User: The target is a DUF4189 domain-containing protein from Rhizobiaceae.

Target sequence: MTGMRRLVTILCVTLSAVSAGAQDGGRKAIAYVQAPEMSSGLCAEKDAASAIDCAVKQCIEGGGTVEACEVNAVCSPGNWSVDIFMMADGGPHWHQFSCGWQTRELALKAAELACSNAKEDGLIECTAVQLIDEDGTVTEAPFT

Starting minibinder, 76 residues: MYEVIEEEDSIIAKNKYGFEIKIPKDAGGLEVYEFTLKFPNGTVVKLYERSDFESVDELFESKFNFWDKVVEELQQ

Here is the predicted structure of the unmutated complex.
């Protein structure tokens, strides 16, 4: 049962439902969706429901299936996000997104702490690779 | 530590820093969960995160250990 929270529904395109807490101040929500090895979506929208709907559609349009496109993270407001690359011994690897941080420095610190925990749990690589701002603009994370 | 408050359909956990998790009583397995992250300065962020856990205690302990560390590191 991956995807039991399928979500908001494929038809959300025709609905501009107002989500709780997402409208004030123009603060956008951000959503990250992935279909492993197939596709992904990243959208910053006016509220969490809109961001999820947009990111799911991107994932499907990019080649994922409805069942494979799963929400990885959504924050409202999205603020700063960091994309963390993780690799387990033996080769499996994935990305973990951490969002909602009020500054990019906070997002980077969250990545450092997540990676400290991951390496204690046996991961062989863990590194912040990208930063994403509240509008969804992606930049490389700084080397440290 | 954290305190647990049970409601009709939900379990709520809240720690000393004001971080709060609210989940359905039947929650478990790989699903997307809503978390409320409340910072000491009053800022509130809602997170929706895909998580897999066998018990709610495992989830609460894991999330609070992480969030507590973030707050403690950043408030110093």
């Amino acid at each position: 049962m991956t995807g039991m929270r399928r979500l908001v529904t494929i038809l959300c395109v025709t609905l501009s439902a107002v989500s709780a807490g997402a409208q004030d101040g123009g603060r956008k929500a951000i959503a990250y969706v992935q279909a492993p090895e197939m596709s992904s979506g990243l959208c910053a929208e006016k509220d969490a429901a809109s961001a999820i709907d947009c990111a799911v559609k991107q994932c499907i349009e990019g080649g994922g299936t409805v069942e494979a496109c799963e929400v990885n993270a959504v924050c409202s407001p999205g603020n700063w996000s960091v994309d963390i690359f993780m690799m387990a011994d033996g080769g499996p690897h994935w990305h973990q997104f951490s969002c909602g941080w009020q500054t990019r420095e906070l997002a980077l610190k969250a990545a450092e702490l997540a990676c400290s925990n991951a390496k204690e749990d046996g991961l062989i690589e863990c590194t912040a690779v990208q930063l994403i701002d509240e509008d969804g603009t992606v930049t490389e994370a700084p080397f440290t | 530590m954290y305190e647990v408050i049970e409601e009709e359909d939900s379990i709520i956990a809240k720690n000393k820093y004001g971080f709060e998790i609210k989940i359905p009583k039947d929650a478990g397995g790989l699903e997307v969960y809503e978390f409320t992250l409340k910072f000491p300065n009053g800022t509130v962020v809602k997170l929706y995160e895909r998580s897999d856990f066998e018990s709610v205690d495992e989830l609460f302990e894991s999330k609070f250990n992480f969030w507590d560390k973030v707050v403690e590191e950043l408030q110093q």

What does the site look like?

Reply: It has a helical part, running from target Glu105 to Asn117, and a strand part that includes Glu70 to Ser76 and Cys99 to Trp101, with loop residues alongside. Every structure and binding effect described here is predicted, and none is measured. Each round mutates the binder and compares it with the baseline, the best design so far.

User: What does Asn41→Thr/Glu49→Trp/Arg50→Ala do in the first round?

Reply: It is predicted to be harmful. It alters a binder loop and removes two charges from the fifth strand. Neither this variant nor the start docks reliably, so contacts cannot explain the result.

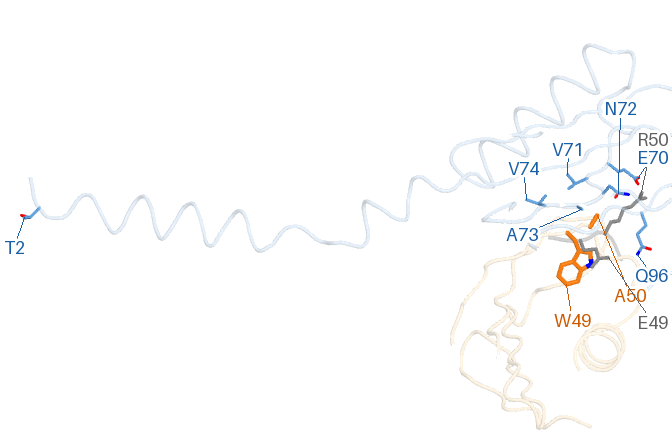
Arg50→Ala and Glu49→Trp, with old side chains gray, new ones orange, and target residues including Glu70 to Val74 blue. Here and below, any dashes link polar atoms that lie close in one sampled model; the text follows the consensus of the predictions, so the two can differ.

User: And Gly28→Asp/Val45→Ile/Tyr48→Lys?

Reply: Computed binding goes down. A binder loop gains an acid, while the fifth strand gains a methyl group and trades a ring for a positive charge. The binder's placement stays uncertain.

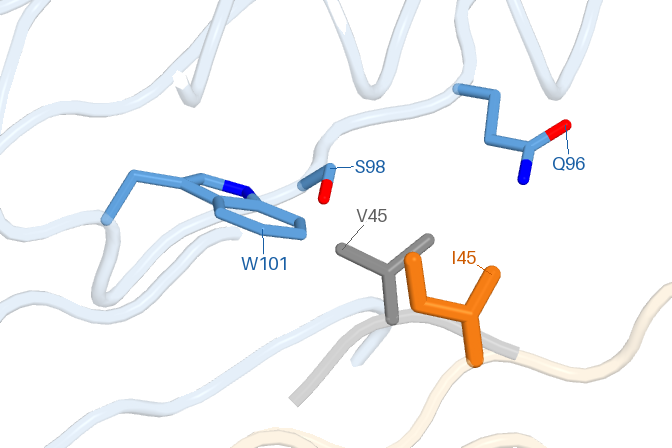
Val45→Ile with target Gln96, Ser98 and Trp101, the old binder overlaid on the new pose.

User: What about Val45→Tyr/Val70→Tyr?

Reply: The modelled interface deteriorates. Compact side chains in the binder's fifth strand and helix become large aromatics. Crowding is possible, but there is no dependable geometry to confirm it.

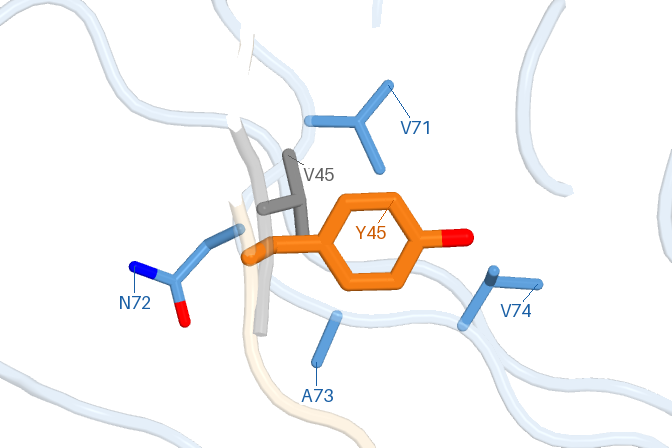
Val45→Tyr in an overlay with target Val71 to Val74.

User: How does Lys46→Pro/Tyr48→Lys/Arg50→Ser fare?

Reply: This set is predicted to be harmful. All three lie in the binder's fifth strand. Proline lacks a backbone NH and often disrupts strands, which may contribute, although no trustworthy complex shows that.

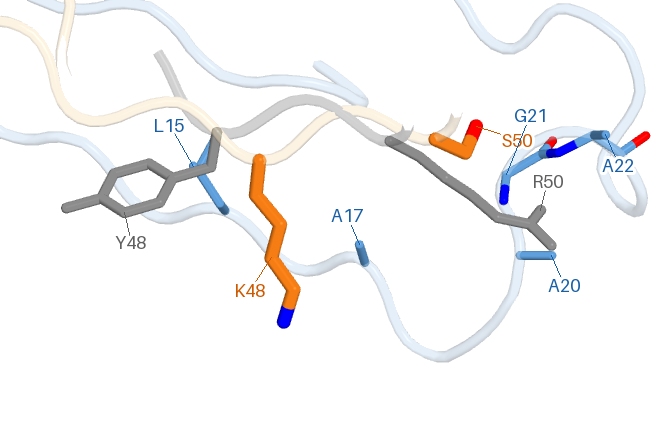
Tyr48→Lys and Arg50→Ser in an overlay with target Leu15, Ala17 and Ala20 to Ala22.

User: What happens with Tyr48→Ile/Glu49→Lys?

Reply: Computed binding goes down. The same strand loses an aromatic ring and has a charge reversed. With the docking unresolved, the cause is unclear.

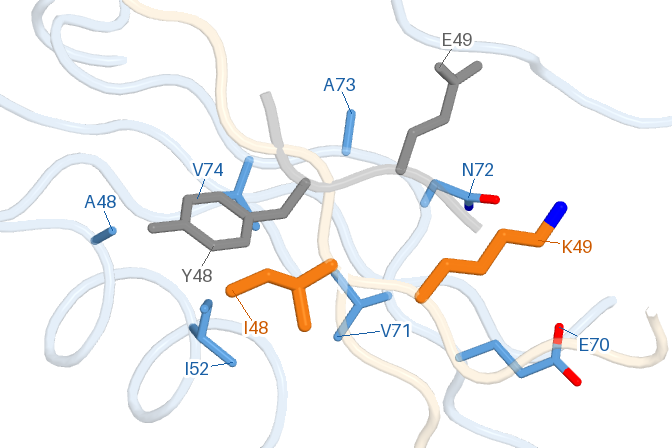
Tyr48→Ile and Glu49→Lys with target Ala48, Ile52 and Glu70 to Val74.

User: And Glu49→His/Phe66→Leu/Leu74→Phe?

Reply: The combination is predicted to be harmless, ranking about level with the start, which remains the baseline. The binder's strand loses an acid, and its helix loses one ring and gains another. There is still no convincing placement.

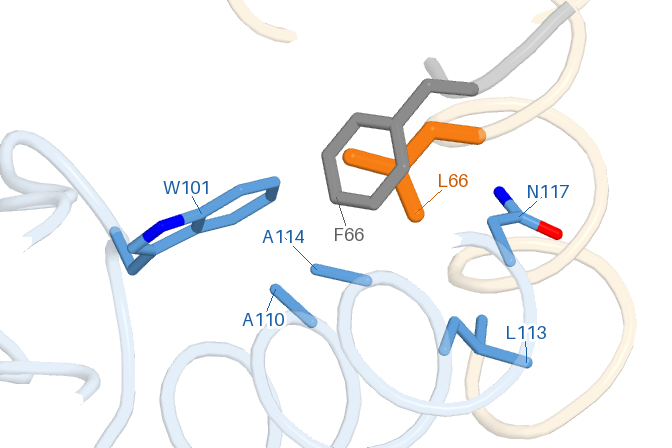
Phe66→Leu with target Trp101, Ala110, Leu113, Ala114 and Asn117.

User: What comes of Tyr48→Phe/Arg50→Trp/Lys69→Trp?

Reply: The modelled interface deteriorates. The binder loses a hydroxyl, and tryptophans replace positive charges on its strand and helix. This added nonpolar surface brings no well-defined complex.

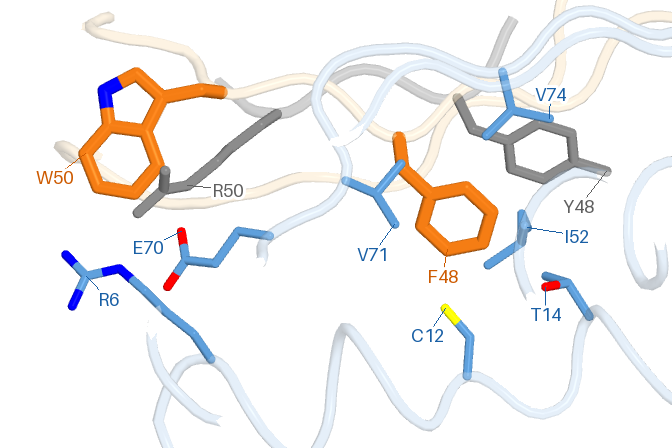
Tyr48→Phe and Arg50→Trp with target residues including Ile52, Glu70, Val71 and Val74.

User: How about Glu49→Tyr/Val70→Tyr?

Reply: The pair is predicted to be harmful. Both variants with tyrosine at binder helix position 70 rank below the start, but each also carries a strand mutation, and neither offers reliable contacts.

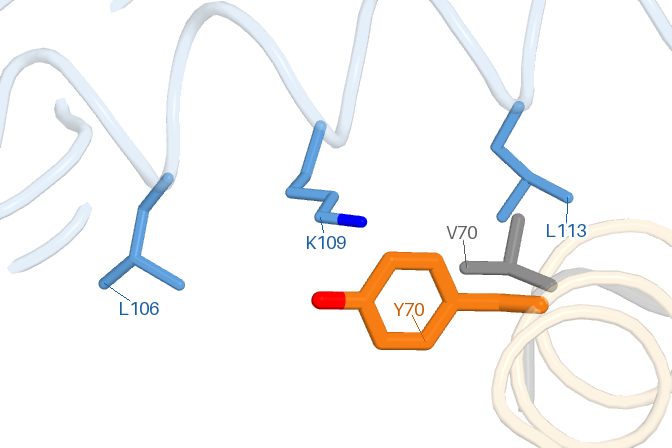
Val70→Tyr in an overlay with target Leu106, Lys109 and Leu113.

User: What does Glu31→Lys/Lys69→Gln do?

Reply: Computed binding is about unchanged, so the start stays as the baseline. Contacts can be read in this variant: Gln69 on the binder's helix rests against target Leu113 and hydrogen-bonds to target Asn117, while Lys31 in a binder loop has no lasting partner. Those contacts do not translate into a higher rank.

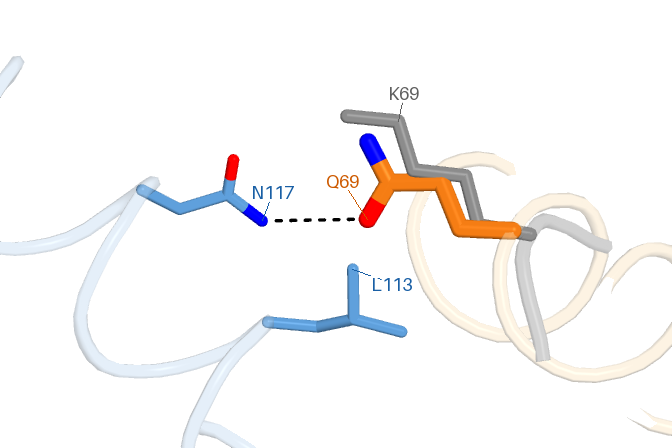
Lys69→Gln in an overlay with target Leu113 and Asn117.

User: And Trp67→Tyr/Leu74→Val?

Reply: The modelled interface improves greatly, and this becomes the baseline. Where the start has no settled placement, binder Tyr67 now lies against target Trp101, and binder Val74 nestles among target Glu105, Leu106 and Lys109.

Both helix mutations reduce size while keeping aromatic or aliphatic character. Valine can pack against leucine and the carbon stems of charged side chains, so the smaller residues may let the helix seat more closely. Neither mutation is tested alone.

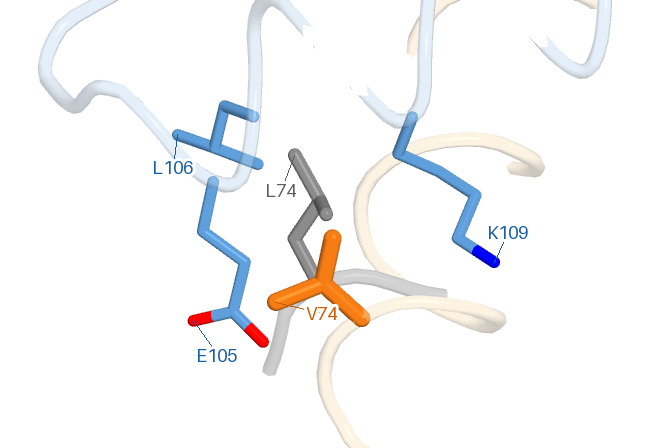
Leu74→Val in an overlay with target Glu105, Leu106 and Lys109.

User: What happens with Tyr17→Asn/Val44→Glu?

Reply: Computed binding goes up, and both mutations carry forward. Binder loop position 17 has no consistent target contact before or after. On the fifth strand, Val44 grazes target Ser76 and Pro77, whereas Glu44 grazes only Pro77. Polar residues may suit these positions better, but the contacts do not explain the gain.

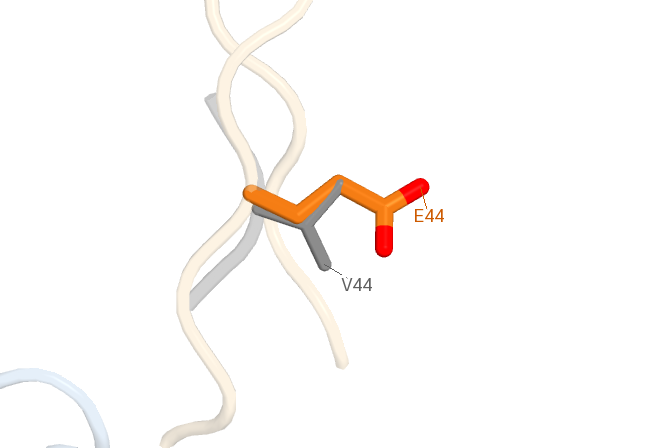
Val44→Glu, with no target residue near enough to be drawn.

User: How does Asn41→Leu/Glu73→Asn fare?

Reply: It is predicted to be harmful, and the baseline stands. Binder Asn41 hydrogen-bonds to target Gln102; leucine's side chain cannot, and it loses contact. Binder Glu73 lies against target Lys109 and Leu113 and forms a salt bridge with that lysine, which the shorter, neutral Asn73 only brushes. Either loss could account for the decline.

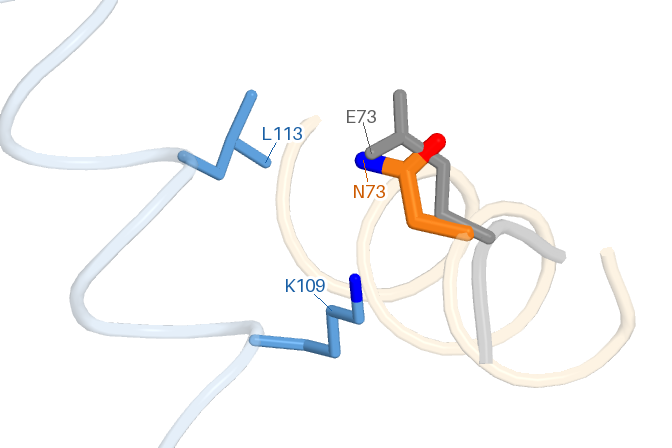
Glu73→Asn with target Lys109 and Leu113.

User: What about Asn41→Ile/Glu44→Asp/Leu47→Phe?

Reply: The modelled interface deteriorates, so none is kept. Binder Ile41 only skims target Gln102, giving up asparagine's hydrogen bond. Binder Asp44 stays marginal, near target Ser76 and Pro77, and Phe47 meets target Cys75 as leucine does.

Elsewhere, binder Thr43 now bonds to target Gln102 through backbone, and binder Tyr48 loses its packing against target Val71. Two setbacks with hydrophobic residues at binder position 41 suggest a preference for asparagine, though both involve other mutations.

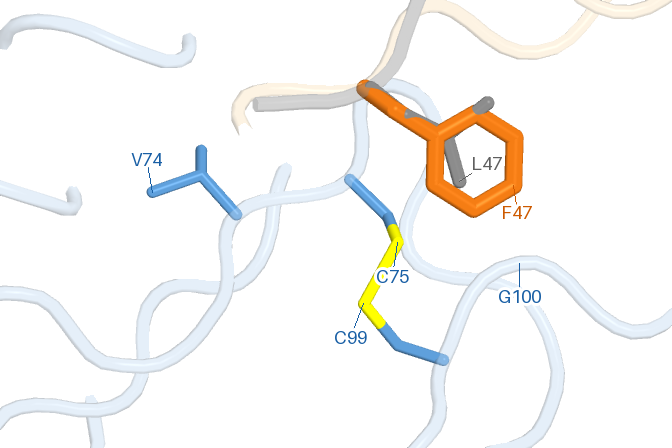
Leu47→Phe with target Val74, Cys75, Cys99 and Gly100.

User: And Ile11→Val/Gly28→Asp/Tyr48→Lys?

Reply: This set is predicted to be helpful and becomes the baseline. Binder positions 11, in the second strand, and 28, in a loop, make no regular target contact either way. Binder Tyr48 leans on target Val71 and Val74 and shares a backbone hydrogen bond with the latter. Lys48 instead forms a salt bridge with target Glu70 and pairs its backbone with target Asn72.

The binder also shifts. Its Phe39 moves from target Gln102 to Gly100, its Asn41 settles against Gln102, its Thr43 exchanges a bond to Gln102 for packing against Pro77, and its Val45 leaves Gly100.

The charge pair is a plausible contributor, but it is not isolated. Lys48 also appears in two poorer variants of the start, once with Asp28, so any benefit may depend on an already seated binder or on the accompanying mutations.

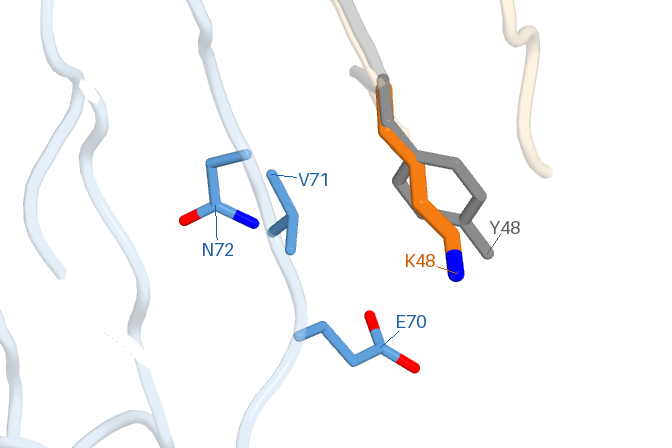
Tyr48→Lys in an overlay with target Glu70, Val71 and Asn72.

User: What does Leu47→Asp/Lys69→Gly/Glu73→Ile do?

Reply: Computed binding goes down, leaving the baseline in place. Binder Leu47 sits against target Ala73, while Asp47 only grazes it and Asn72. Binder Gly69 gives up most of lysine's contact with target Leu113, and glycine may also loosen the helix. Binder Ile73 still meets target Lys109 and Leu113 but cannot form the salt bridge.

Binder Lys48 also loses both its salt bridge and its backbone bond. These losses seem to outweigh any relief from removing an acid near target Glu112.

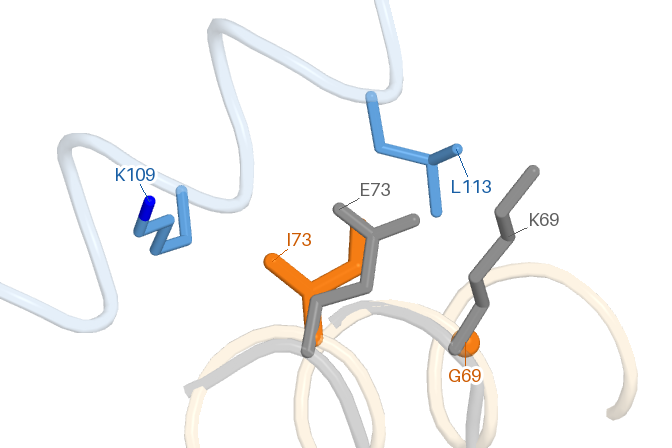
Glu73→Ile and Lys69→Gly with target Lys109 and Leu113.

User: How about Val70→Ile/Val74→Leu?

Reply: The modelled interface deteriorates sharply, and the pair is dropped. Binder Val70 contacts target Trp101, Leu106, Lys109, Ala110 and Leu113, whereas Ile70 loses Leu106. Binder Leu74 keeps target Leu106 but loses valine's contacts with Glu105 and Lys109. Farther away, binder Asn41 stops packing against target Gln102, binder Thr43 loses a hydrogen bond to target Asn79, and binder Glu73 is no longer near target Glu112.

Each mutation adds just one carbon, suggesting a tight fit between the helices. That agrees with the earlier gain involving Leu74→Val, although neither round isolates that position.

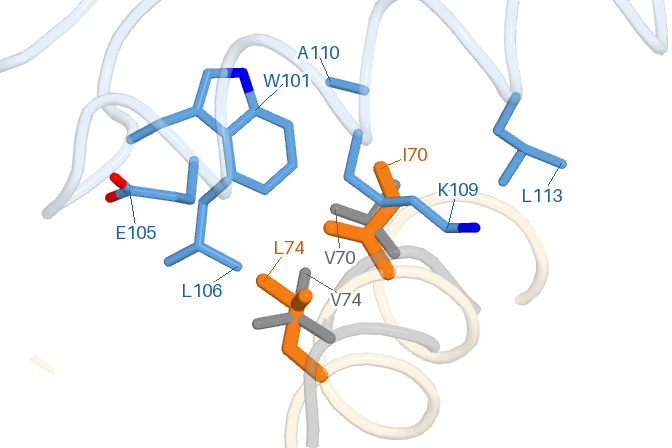
Val70→Ile and Val74→Leu with target Trp101, Glu105, Leu106, Lys109, Ala110 and Leu113.

User: Which design ranks best overall?

Reply: It is the one carrying Ile11→Val/Tyr17→Asn/Gly28→Asp/Val44→Glu/Tyr48→Lys/Trp67→Tyr/Leu74→Val. Its computed binding is far better than the start's, and its interface is predicted with confidence.

Final sequence: MYEVIEEEDSVIAKNKNGFEIKIPKDADGLEVYEFTLKFPNGTEVKLKERSDFESVDELFESKFNFYDKVVEEVQQ

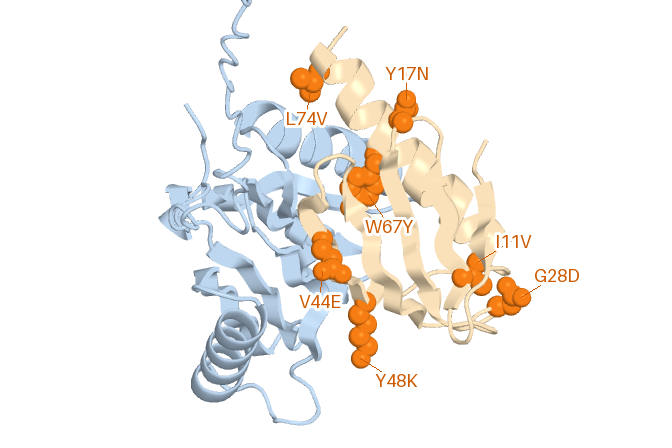
The whole final complex, with the target pale blue, the binder pale orange, and side chains that differ from the start as orange spheres.

User: What does this target want from a binder?

Reply: The predictions favor a closely fitting helix together with a paired strand. On the binder's helix, aromatic Phe66 and Tyr67 cover target Trp101, and compact valines at 70 and 74 fit against the target's helix. The long side chains of binder Lys69 and Glu73 reach target Leu113, with the acid also pairing with target Lys109.

On the binder's strand, positions 44, 46 and 48 form backbone hydrogen bonds with target Ser76, Val74 and Asn72, respectively. Between them, nonpolar binder Val45 and Leu47 meet target Cys75 and Ala73, and a positive side chain at 48 complements target Glu70. Nearby, binder Phe39 lies on target Gly100 and Trp101, while small, polar binder Asn41 and Thr43 engage target Gln102 and Asn79.

The predictions argue against extra bulk at binder positions 70 and 74, hydrophobic residues at 41, proline or aspartate in the middle of the paired strand, glycine at 69, and loss of the acid at 73. Because every round combines mutations, each of these preferences remains an inference.